The target is the phage gp6-like head-tail connector protein from Bacillota.

Target sequence: MTVKELMDKAALRNRLSDSLETGYDDDELIAYINDAINFVWHVLIDNNYYEVIGDTTFTKEVNEVPEDWYRATNQAPLLIRNNKVEVYGDVPYPVRYYRKPQFVSKTTDELPFKNEAFSNILAQLTVISAMSNHEFNMDVEQDLVEAIVGLL

Starting nanobody: QVQLVESGGGSVQAGGSLRLSCAASGTLLVRYRLGWFRQAPGKEREGVAALIPLIDLTYYADSVKGRFTVSLDNAKNTVYLQMNSLKPEDTALYYCAAGSVSSVVTLDPDDYAYWGQGTQVTVSA

Folding the sequences together gives this model.
């Protein structure tokens, strides 16, 4: 699903115009979509969801950091410094890691989730994000997290 | 302050259709678990339909399944109950309600915190 398809599916422009007196351009909507992506991405990390997990093998004592690296999924004999990964154990060392959030920048970009159930969730969270002025309070976030986790 | 206002009730002959509306102010309905309830004279309030918009999850009482449809219009911040193939036993005062969101739909009125004042539906034979 593209960013444009998500905007159309949720009628985001119409909903936000009615509530805020002013229309939104695509750049404003993309900012709210990225807030929703960031929220879902971290819920998925906390639940070890497969789409946010990467695999690599460090073949040397000092290696390049993968481009999408966020952190290892478990304790590992690794130190990240000077933009490199140092292995304090035997090599080759296979590691699973959490990928960093994959944000969008234009309406033709694909959403970073293959599971289409997240398309509806992202649309609804984008409405909430825009109406909450980018803020999710603790009570709201707890309820929303529980609802998303129930789908996993 | 959350306020819910139902409309669209009325009288209809059996086999007919009605569409109930519940408009919200003071909050966004998309944040909630939403429900439609009804109460006939001398009976307890019963759950009719439930919706969790965030996760696109719906549930219907057996007595209305296949005849009633619940939906949300985010642009109007309004939840609807489309009632088709109406029967005299559908005659009741209909309420919309909102409760804290979760992954589980419910027709238990105790799980809902905000209630409208109701709209009357009368189905004649």
């Amino acid at each position: 699903m593209t960013v444009k398809e998500l905007m159309d599916k949720a009628a985001l422009r119409n909903r936000l115009s009615d509530s805020l007196e002013t229309g939104y351009d695509d750049d404003e909507l993309i900012a709210y979509i990225n807030d929703a992506i960031n929220f879902v991405w971290h819920v998925l990390i906390d639940n070890n969801y497969y789409e946010v997990i990467g695999d690599t093998t460090f073949t040397k004592e000092v290696n390049e950091v993968p481009e999408d690296w966020y952190r290892a999924t478990n304790q590992a004999p690794l130190l990240i410094r000077n933009n490199k990964v140092e292995v304090y154990g035997d090599v080759p060392y296979p590691v699973r890691y959490y990928r960093k959030p994959q944000f969008v920048s234009k309406t033709t970009d694909e959403l970073p989730f293959k599971n289409e159930a997240f398309s509806n969730i992202l649309a609804q969270l984008t409405v909430i994000s825009a109406m909450s002025n980018h803020e999710f309070n603790m009570d709201v976030e707890q309820d929303l997290v529980e609802a998303i986790v129930g789908l996993l | 302050q959350v306020q819910l206002v139902e409309s669209g009730g009325g009288s209809v002959q059996a086999g007919g259709s009605l569409r109930l509306s519940c408009a919200a102010s003071g909050t966004l309905l998309v944040r909630y678990r939403l429900g439609w309830f009804r109460q006939a004279p001398g009976k307890e309030r019963e759950g009719v339909a439930a919706l969790i918009p965030l996760i696109d999850l719906t549930y219907y009482a057996d007595s209305v399944k296949g005849r009633f449809t619940v939906s949300l219009d985010n642009a109007k911040n309004t939840v609807y109950l489309q009632m088709n193939s109406l029967k005299p036993e559908d005659t009741a005062l209909y309420y919309c309600a909102a409760g804290s969101v979760s992954s589980v739909v419910t027709l238990d009125p105790d799980d809902y915190a905000y209630w409208g004042q109701g709209t009357q539906v009368t189905v004649s034979a």

The structures and binding outcomes here are all computed predictions, with no measurements behind them.

## Mutant 1

Problem: The binder's Leu28 rests on target Met131 and its Arg31 on Ile128, while its Asp56 and Ser102 graze target Asn120 and Ala147. What is the binding consequence of Leu28Tyr, Arg31Asn, Asp56Tyr and Ser102Asn?

Solution: A large predicted decline, with no reliable pose. Disturbed hydrophobic packing in CDR1 may contribute, but no swap can be singled out.

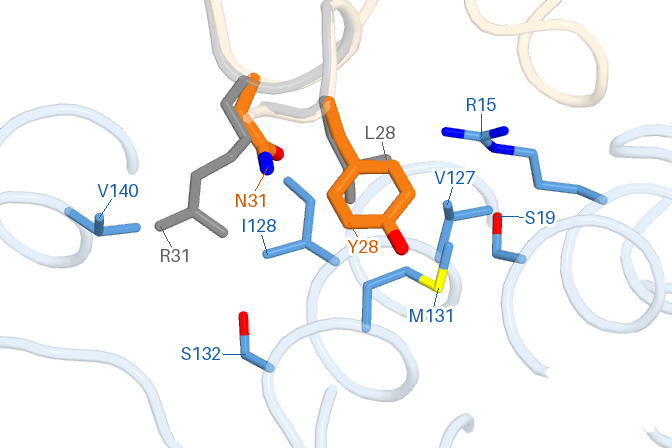
Arg31Asn and Leu28Tyr are overlaid on the earlier pose, with old side chains gray, new ones orange and target residues, including Ile128 and Met131, blue. Throughout, dashed lines are the polar contacts of just the one model drawn; the discussion ignores those that don't recur across predictions.

## Mutant 2

Problem: Binder Val30 lies against target Gln124 and Ile128, and binder Ser102 brushes Ala147. Do Val30Ile and Ser102Pro make a weaker binder?

Solution: Yes, much weaker in the prediction, and its placement becomes uncertain. Isoleucine may crowd the target helix, or proline may distort CDR3.

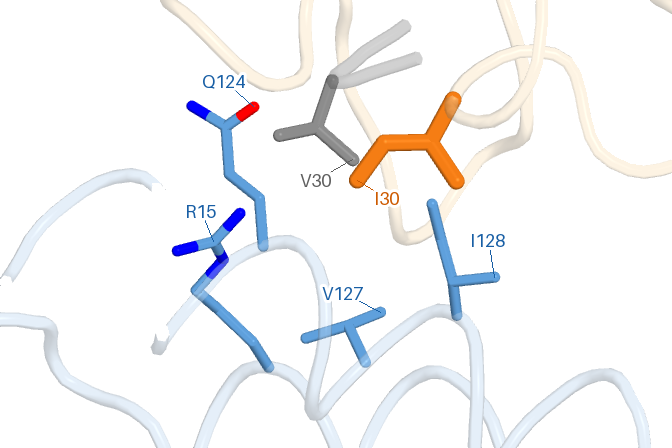
Val30Ile is shown with target Gln124, Val127 and Ile128.

## Mutant 3

Problem: Binder Leu28, Val30 and Arg31 cover target Met131, Gln124 and Ile128. Binder Leu54 contacts target Ile121, Leu125 and Leu144, with a backbone hydrogen bond to Asn120. Is binding gained or reduced with Leu28Ile, Val30Ala, Arg31Gln and Leu54Phe?

Solution: Predicted binding is greatly reduced. No dependable complex emerges, perhaps because so much of the packing surface changes shape at once.

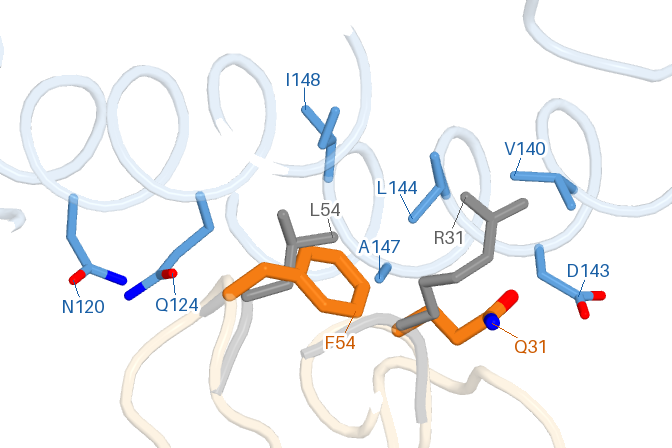
Leu54Phe and Arg31Gln are laid onto the earlier pose near target Asn120, Gln124 and Leu144.

## Mutant 4

Problem: Binder Leu54 and Val101 both meet target Leu144, and the valine also touches target Asp143. Are Leu54Ile and Val101Ile bad news for binding?

Solution: Yes, very bad news, the prediction suggests, and the binder cannot be placed with confidence. Both swaps preserve hydrophobicity, so shape probably matters here.

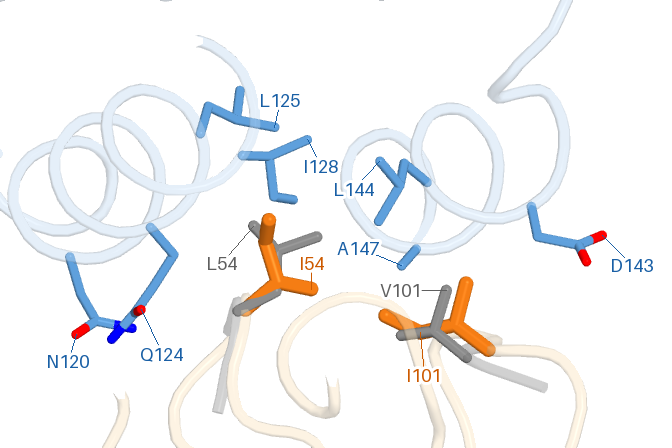
Leu54Ile and Val101Ile appear with target Leu125, Asp143 and Leu144.

## Mutant 5

Problem: Asp110, in the binder's CDR3, has no lasting contact with the target. Is the Asp110Gly mutant a weaker or stronger partner?

Solution: Stronger, as modelled, and it replaces the starting nanobody as the working design. Glycine makes no steady contact either, so the contacts do not explain the gain.

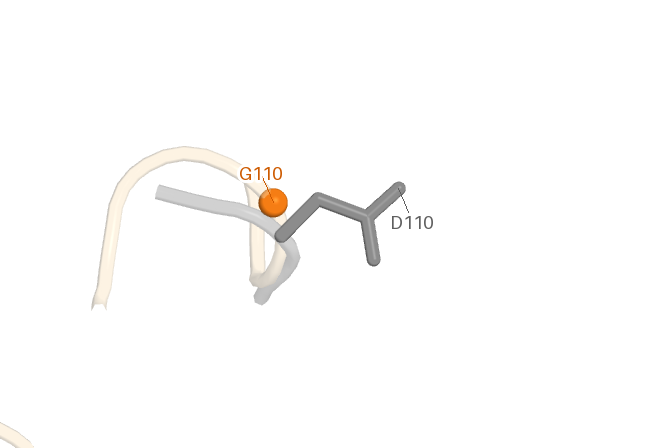
Asp110Gly is shown with no target residue close enough to draw.

## Mutant 6

Problem: Binder Leu28, Val30 and Leu54 sit along the target helix spanning Ile121 to Met131, and binder Asp56 skims target Asn120. What do Leu28Arg, Val30Gly, Leu54Tyr and Asp56Asn do to binding?

Solution: They bring a steep computed decline, leaving no trustworthy pose. A charge, a missing side chain and a bulky ring plausibly suit this largely nonpolar surface poorly.

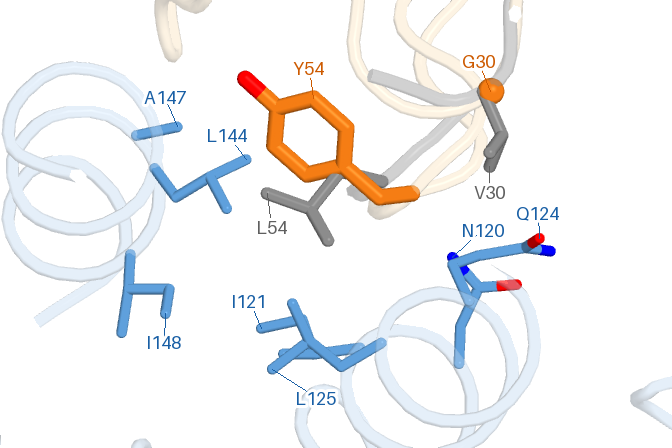
Leu54Tyr and Val30Gly are superimposed on the earlier pose beside target Ile121, Gln124 and Leu125.

## Mutant 7

Problem: Binder Leu54 nestles among target Ile121, Leu125 and Leu144, while binder Val101 touches target Asp143, Leu144 and Ala147. Do Leu54Ile and Val101Ala weaken the binder?

Solution: Yes, it is predicted to be weaker. Isoleucine keeps leucine's contacts and adds target Gln124, while alanine no longer reaches Ala147. That lost packing may be the cost, though neither swap is tested alone.

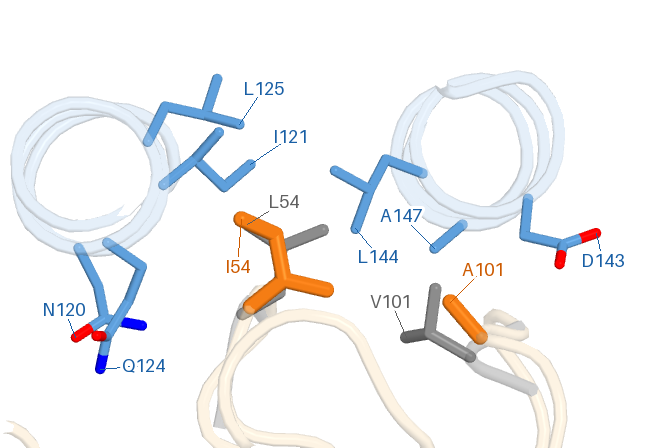
Leu54Ile and Val101Ala are drawn with target Ile121, Gln124, Leu144 and Ala147.

## Mutant 8

Problem: Binder Asp56 in CDR2 only just reaches target Asn120, and binder Ser100 in CDR3 has no consistent partner. Is binding gained or reduced with Asp56Gly and Ser100Lys?

Solution: Gained, by a large predicted margin, and both swaps enter the working design. Lys100 lies against target Asp143 and forms salt bridges with it and Glu146, while binder Ser103 picks up target Leu151. Gly56 still only grazes Asn120. Charge pairing is the likeliest reason, although removing the aspartate may also help.

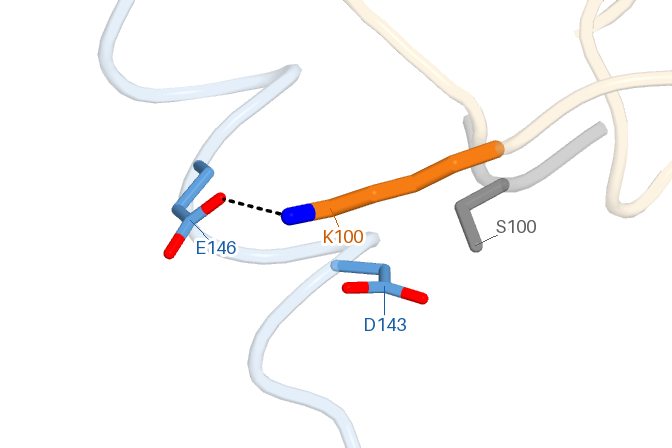
Ser100Lys is shown beside target Asp143 and Glu146.

## Mutant 9

Problem: Leu57, in the binder's CDR2, makes no stable target contact. Is Leu57Ser bad news for binding?

Solution: Neither good nor bad: predicted binding is about the same, and the swap is not kept. Serine does not engage the target either, which probably explains the tolerance.

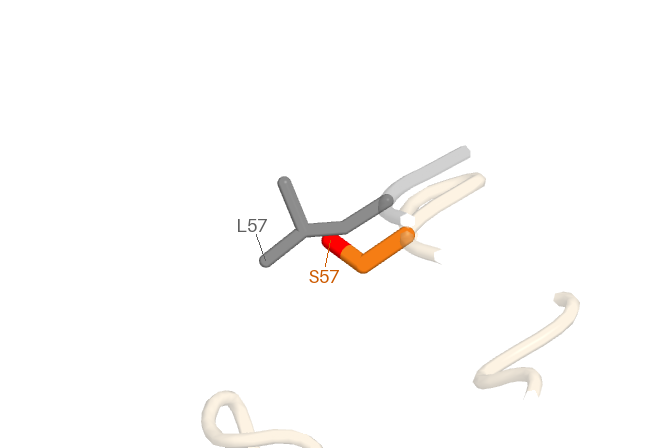
Leu57Ser appears with no target residue within drawing range.

## Mutant 10

Problem: Binder Ile52 and Leu57 in CDR2, and Val104 and Val105 in CDR3, all lack steady target contacts. Do Ile52Val, Leu57Ser, Val104Lys and Val105Pro make a weaker or stronger partner?

Solution: Stronger, it appears from the prediction, and all four join the working design. None gains a lasting contact, so any effect is presumably indirect, perhaps through loop shape. Leu57Ser alone is about neutral, which points to the other swaps or the combination.

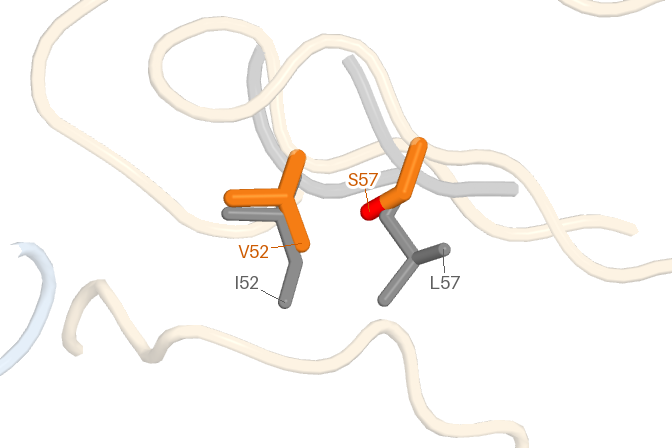
Ile52Val and Leu57Ser are shown without any nearby target residue.

## Mutant 11

Problem: Binder Arg31 leans on target Ile128 and now forms a salt bridge with Glu141. Binder Leu28 meets target Met131, while binder Gly56 and Ser102 brush target Asn120 and Ala147. What follows from Leu28Val, Arg31Pro, Gly56Lys and Ser102Tyr?

Solution: A sharp decline in expected binding, with the pose unresolved. Proline cannot form the salt bridge and may bend CDR1, but the other swaps could matter as much.

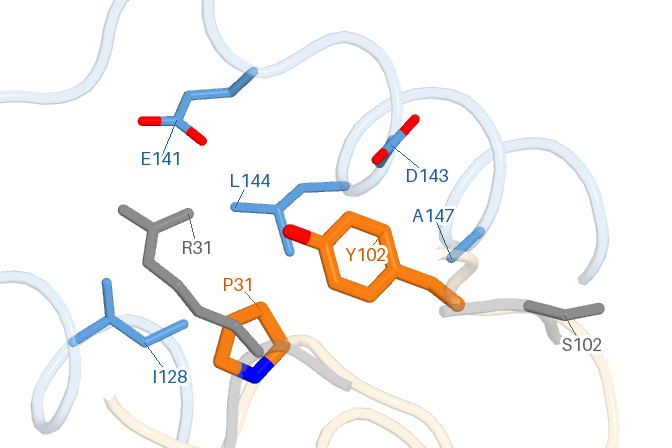
Arg31Pro and Ser102Tyr are overlaid on the earlier pose near target Ile128, Glu141 and Ala147.

## Mutant 12

Problem: Pro53, in the binder's CDR2, makes a backbone hydrogen bond to target Asn120. Does Pro53Gly make a weaker binder?

Solution: Yes, weaker by prediction. The hydrogen bond disappears, and glycine only skims target Asn120 and Gln124. Its flexibility probably loosens a backbone that proline holds in position.

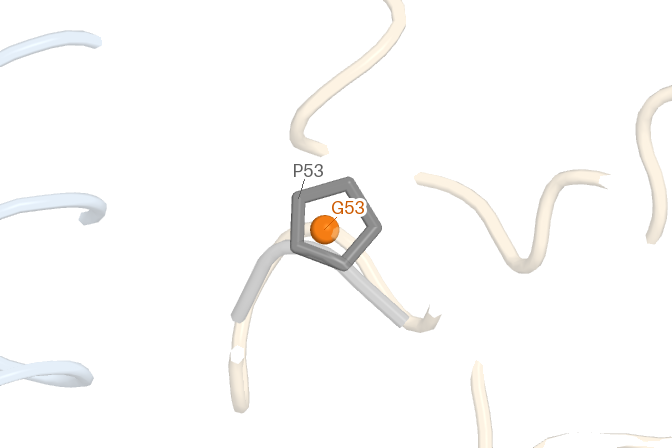
Pro53Gly is pictured with no target residue near enough to include.

## Mutant 13

Problem: In the binder, Leu28 touches target Met131, Arg31 target Ile128 and Glu141, Leu54 target Asn120, Ile121 and Leu125, and Ser103 target Gly150 and Leu151. Is binding gained or reduced with Leu28Phe, Arg31His, Leu54Ala and Ser103Asp?

Solution: Heavily reduced, as computed, and no convincing pose remains. Lost leucine packing, a lost salt bridge or an acid beside nonpolar residues could each contribute.

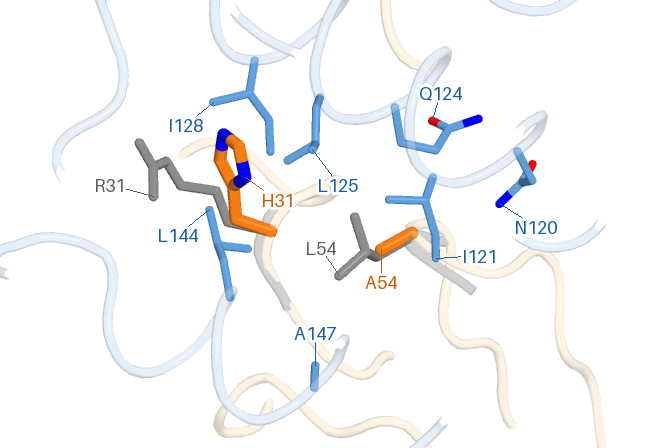
Arg31His and Leu54Ala are set onto the earlier pose with target Ile121, Leu125 and Ile128.

## Mutant 14

Problem: Binder Leu28 contacts target Met131, binder Pro53 bonds to target Asn120, and binder Val101 covers target Asp143, Leu144 and Ala147. Binder Pro105 has no regular partner. Are Leu28Phe, Pro53Ala, Val101Leu and Pro105Ile bad news?

Solution: Yes, very bad news for predicted binding. The swapped positions keep their contacts, and binder Phe28, Ala75 and Ser103 add target Ser132, Arg15 and Ala147, respectively. However, binder Leu54 loses target Ile121, and binder Lys100 loses its salt bridge to Glu146. The larger side chains may nudge the binder away from more valuable interactions.

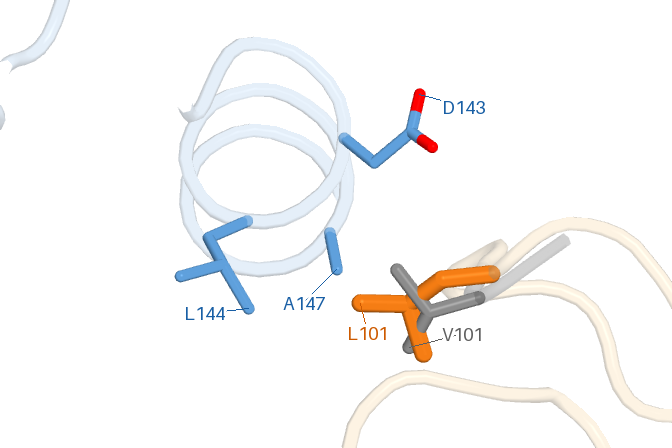
Val101Leu is shown against target Asp143, Leu144 and Ala147.

## Mutant 15

Problem: Binder Leu28 rests on target Met131, and binder Pro53 hydrogen-bonds to target Asn120. Do Leu28Trp and Pro53Leu give a weaker or stronger partner?

Solution: Far weaker, the modelling suggests. Tryptophan touches target Met131 and Ser132, while leucine meets target Gln124 and gives up the Asn120 bond. The added bulk seemingly cannot replace the earlier fit, though either swap could be responsible.

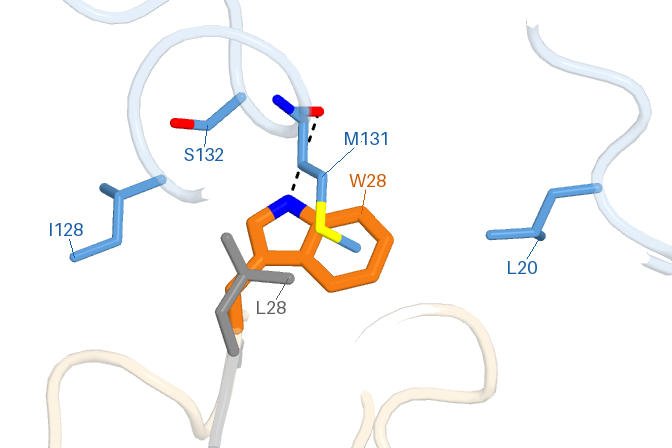
Leu28Trp appears with target Leu20, Ile128, Met131 and Ser132.

## What the target wants

The best design is mutant 10, predicted to bind far better than the start. It carries Ile52Val, Asp56Gly, Leu57Ser, Ser100Lys, Val104Lys, Val105Pro and Asp110Gly.

Final sequence: QVQLVESGGGSVQAGGSLRLSCAASGTLLVRYRLGWFRQAPGKEREGVAALVPLIGSTYYADSVKGRFTVSLDNAKNTVYLQMNSLKPEDTALYYCAAGKVSSKPTLDPGDYAYWGQGTQVTVSA

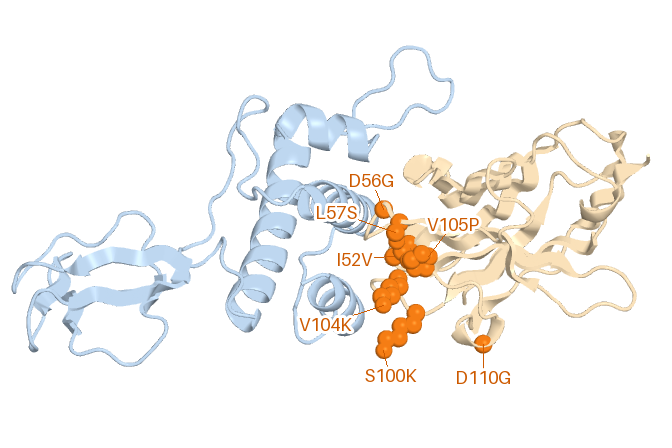
The final complex shows the target in pale blue and the binder in pale orange, with side chains changed from the start as orange spheres.

The predictions favor moderately sized aliphatic side chains against the target's helices: binder Leu28 on target Met131, Val30 on target Gln124 and Ile128, Leu54 on target Ile121 and Leu125, Ile55 on target Ile121 and Leu151, and Val101 on target Asp143, Leu144 and Ala147. The binder's small Ser103 fits against target Gly150 and Leu151.

They also favor positive charges facing the target's acids, with binder Lys100 at Asp143 and Glu146, and binder Arg31 at Glu141. Hydrogen bonds link the binder's Pro53 and Leu54 backbone to target Asn120, and its framework Asn74 to target Gln124.

They disfavor glycine at binder position 53 and combined swaps that reshape the packing residues, even conservative ones. The predicted gains come from preserving that core and changing positions that previously had little or no target contact.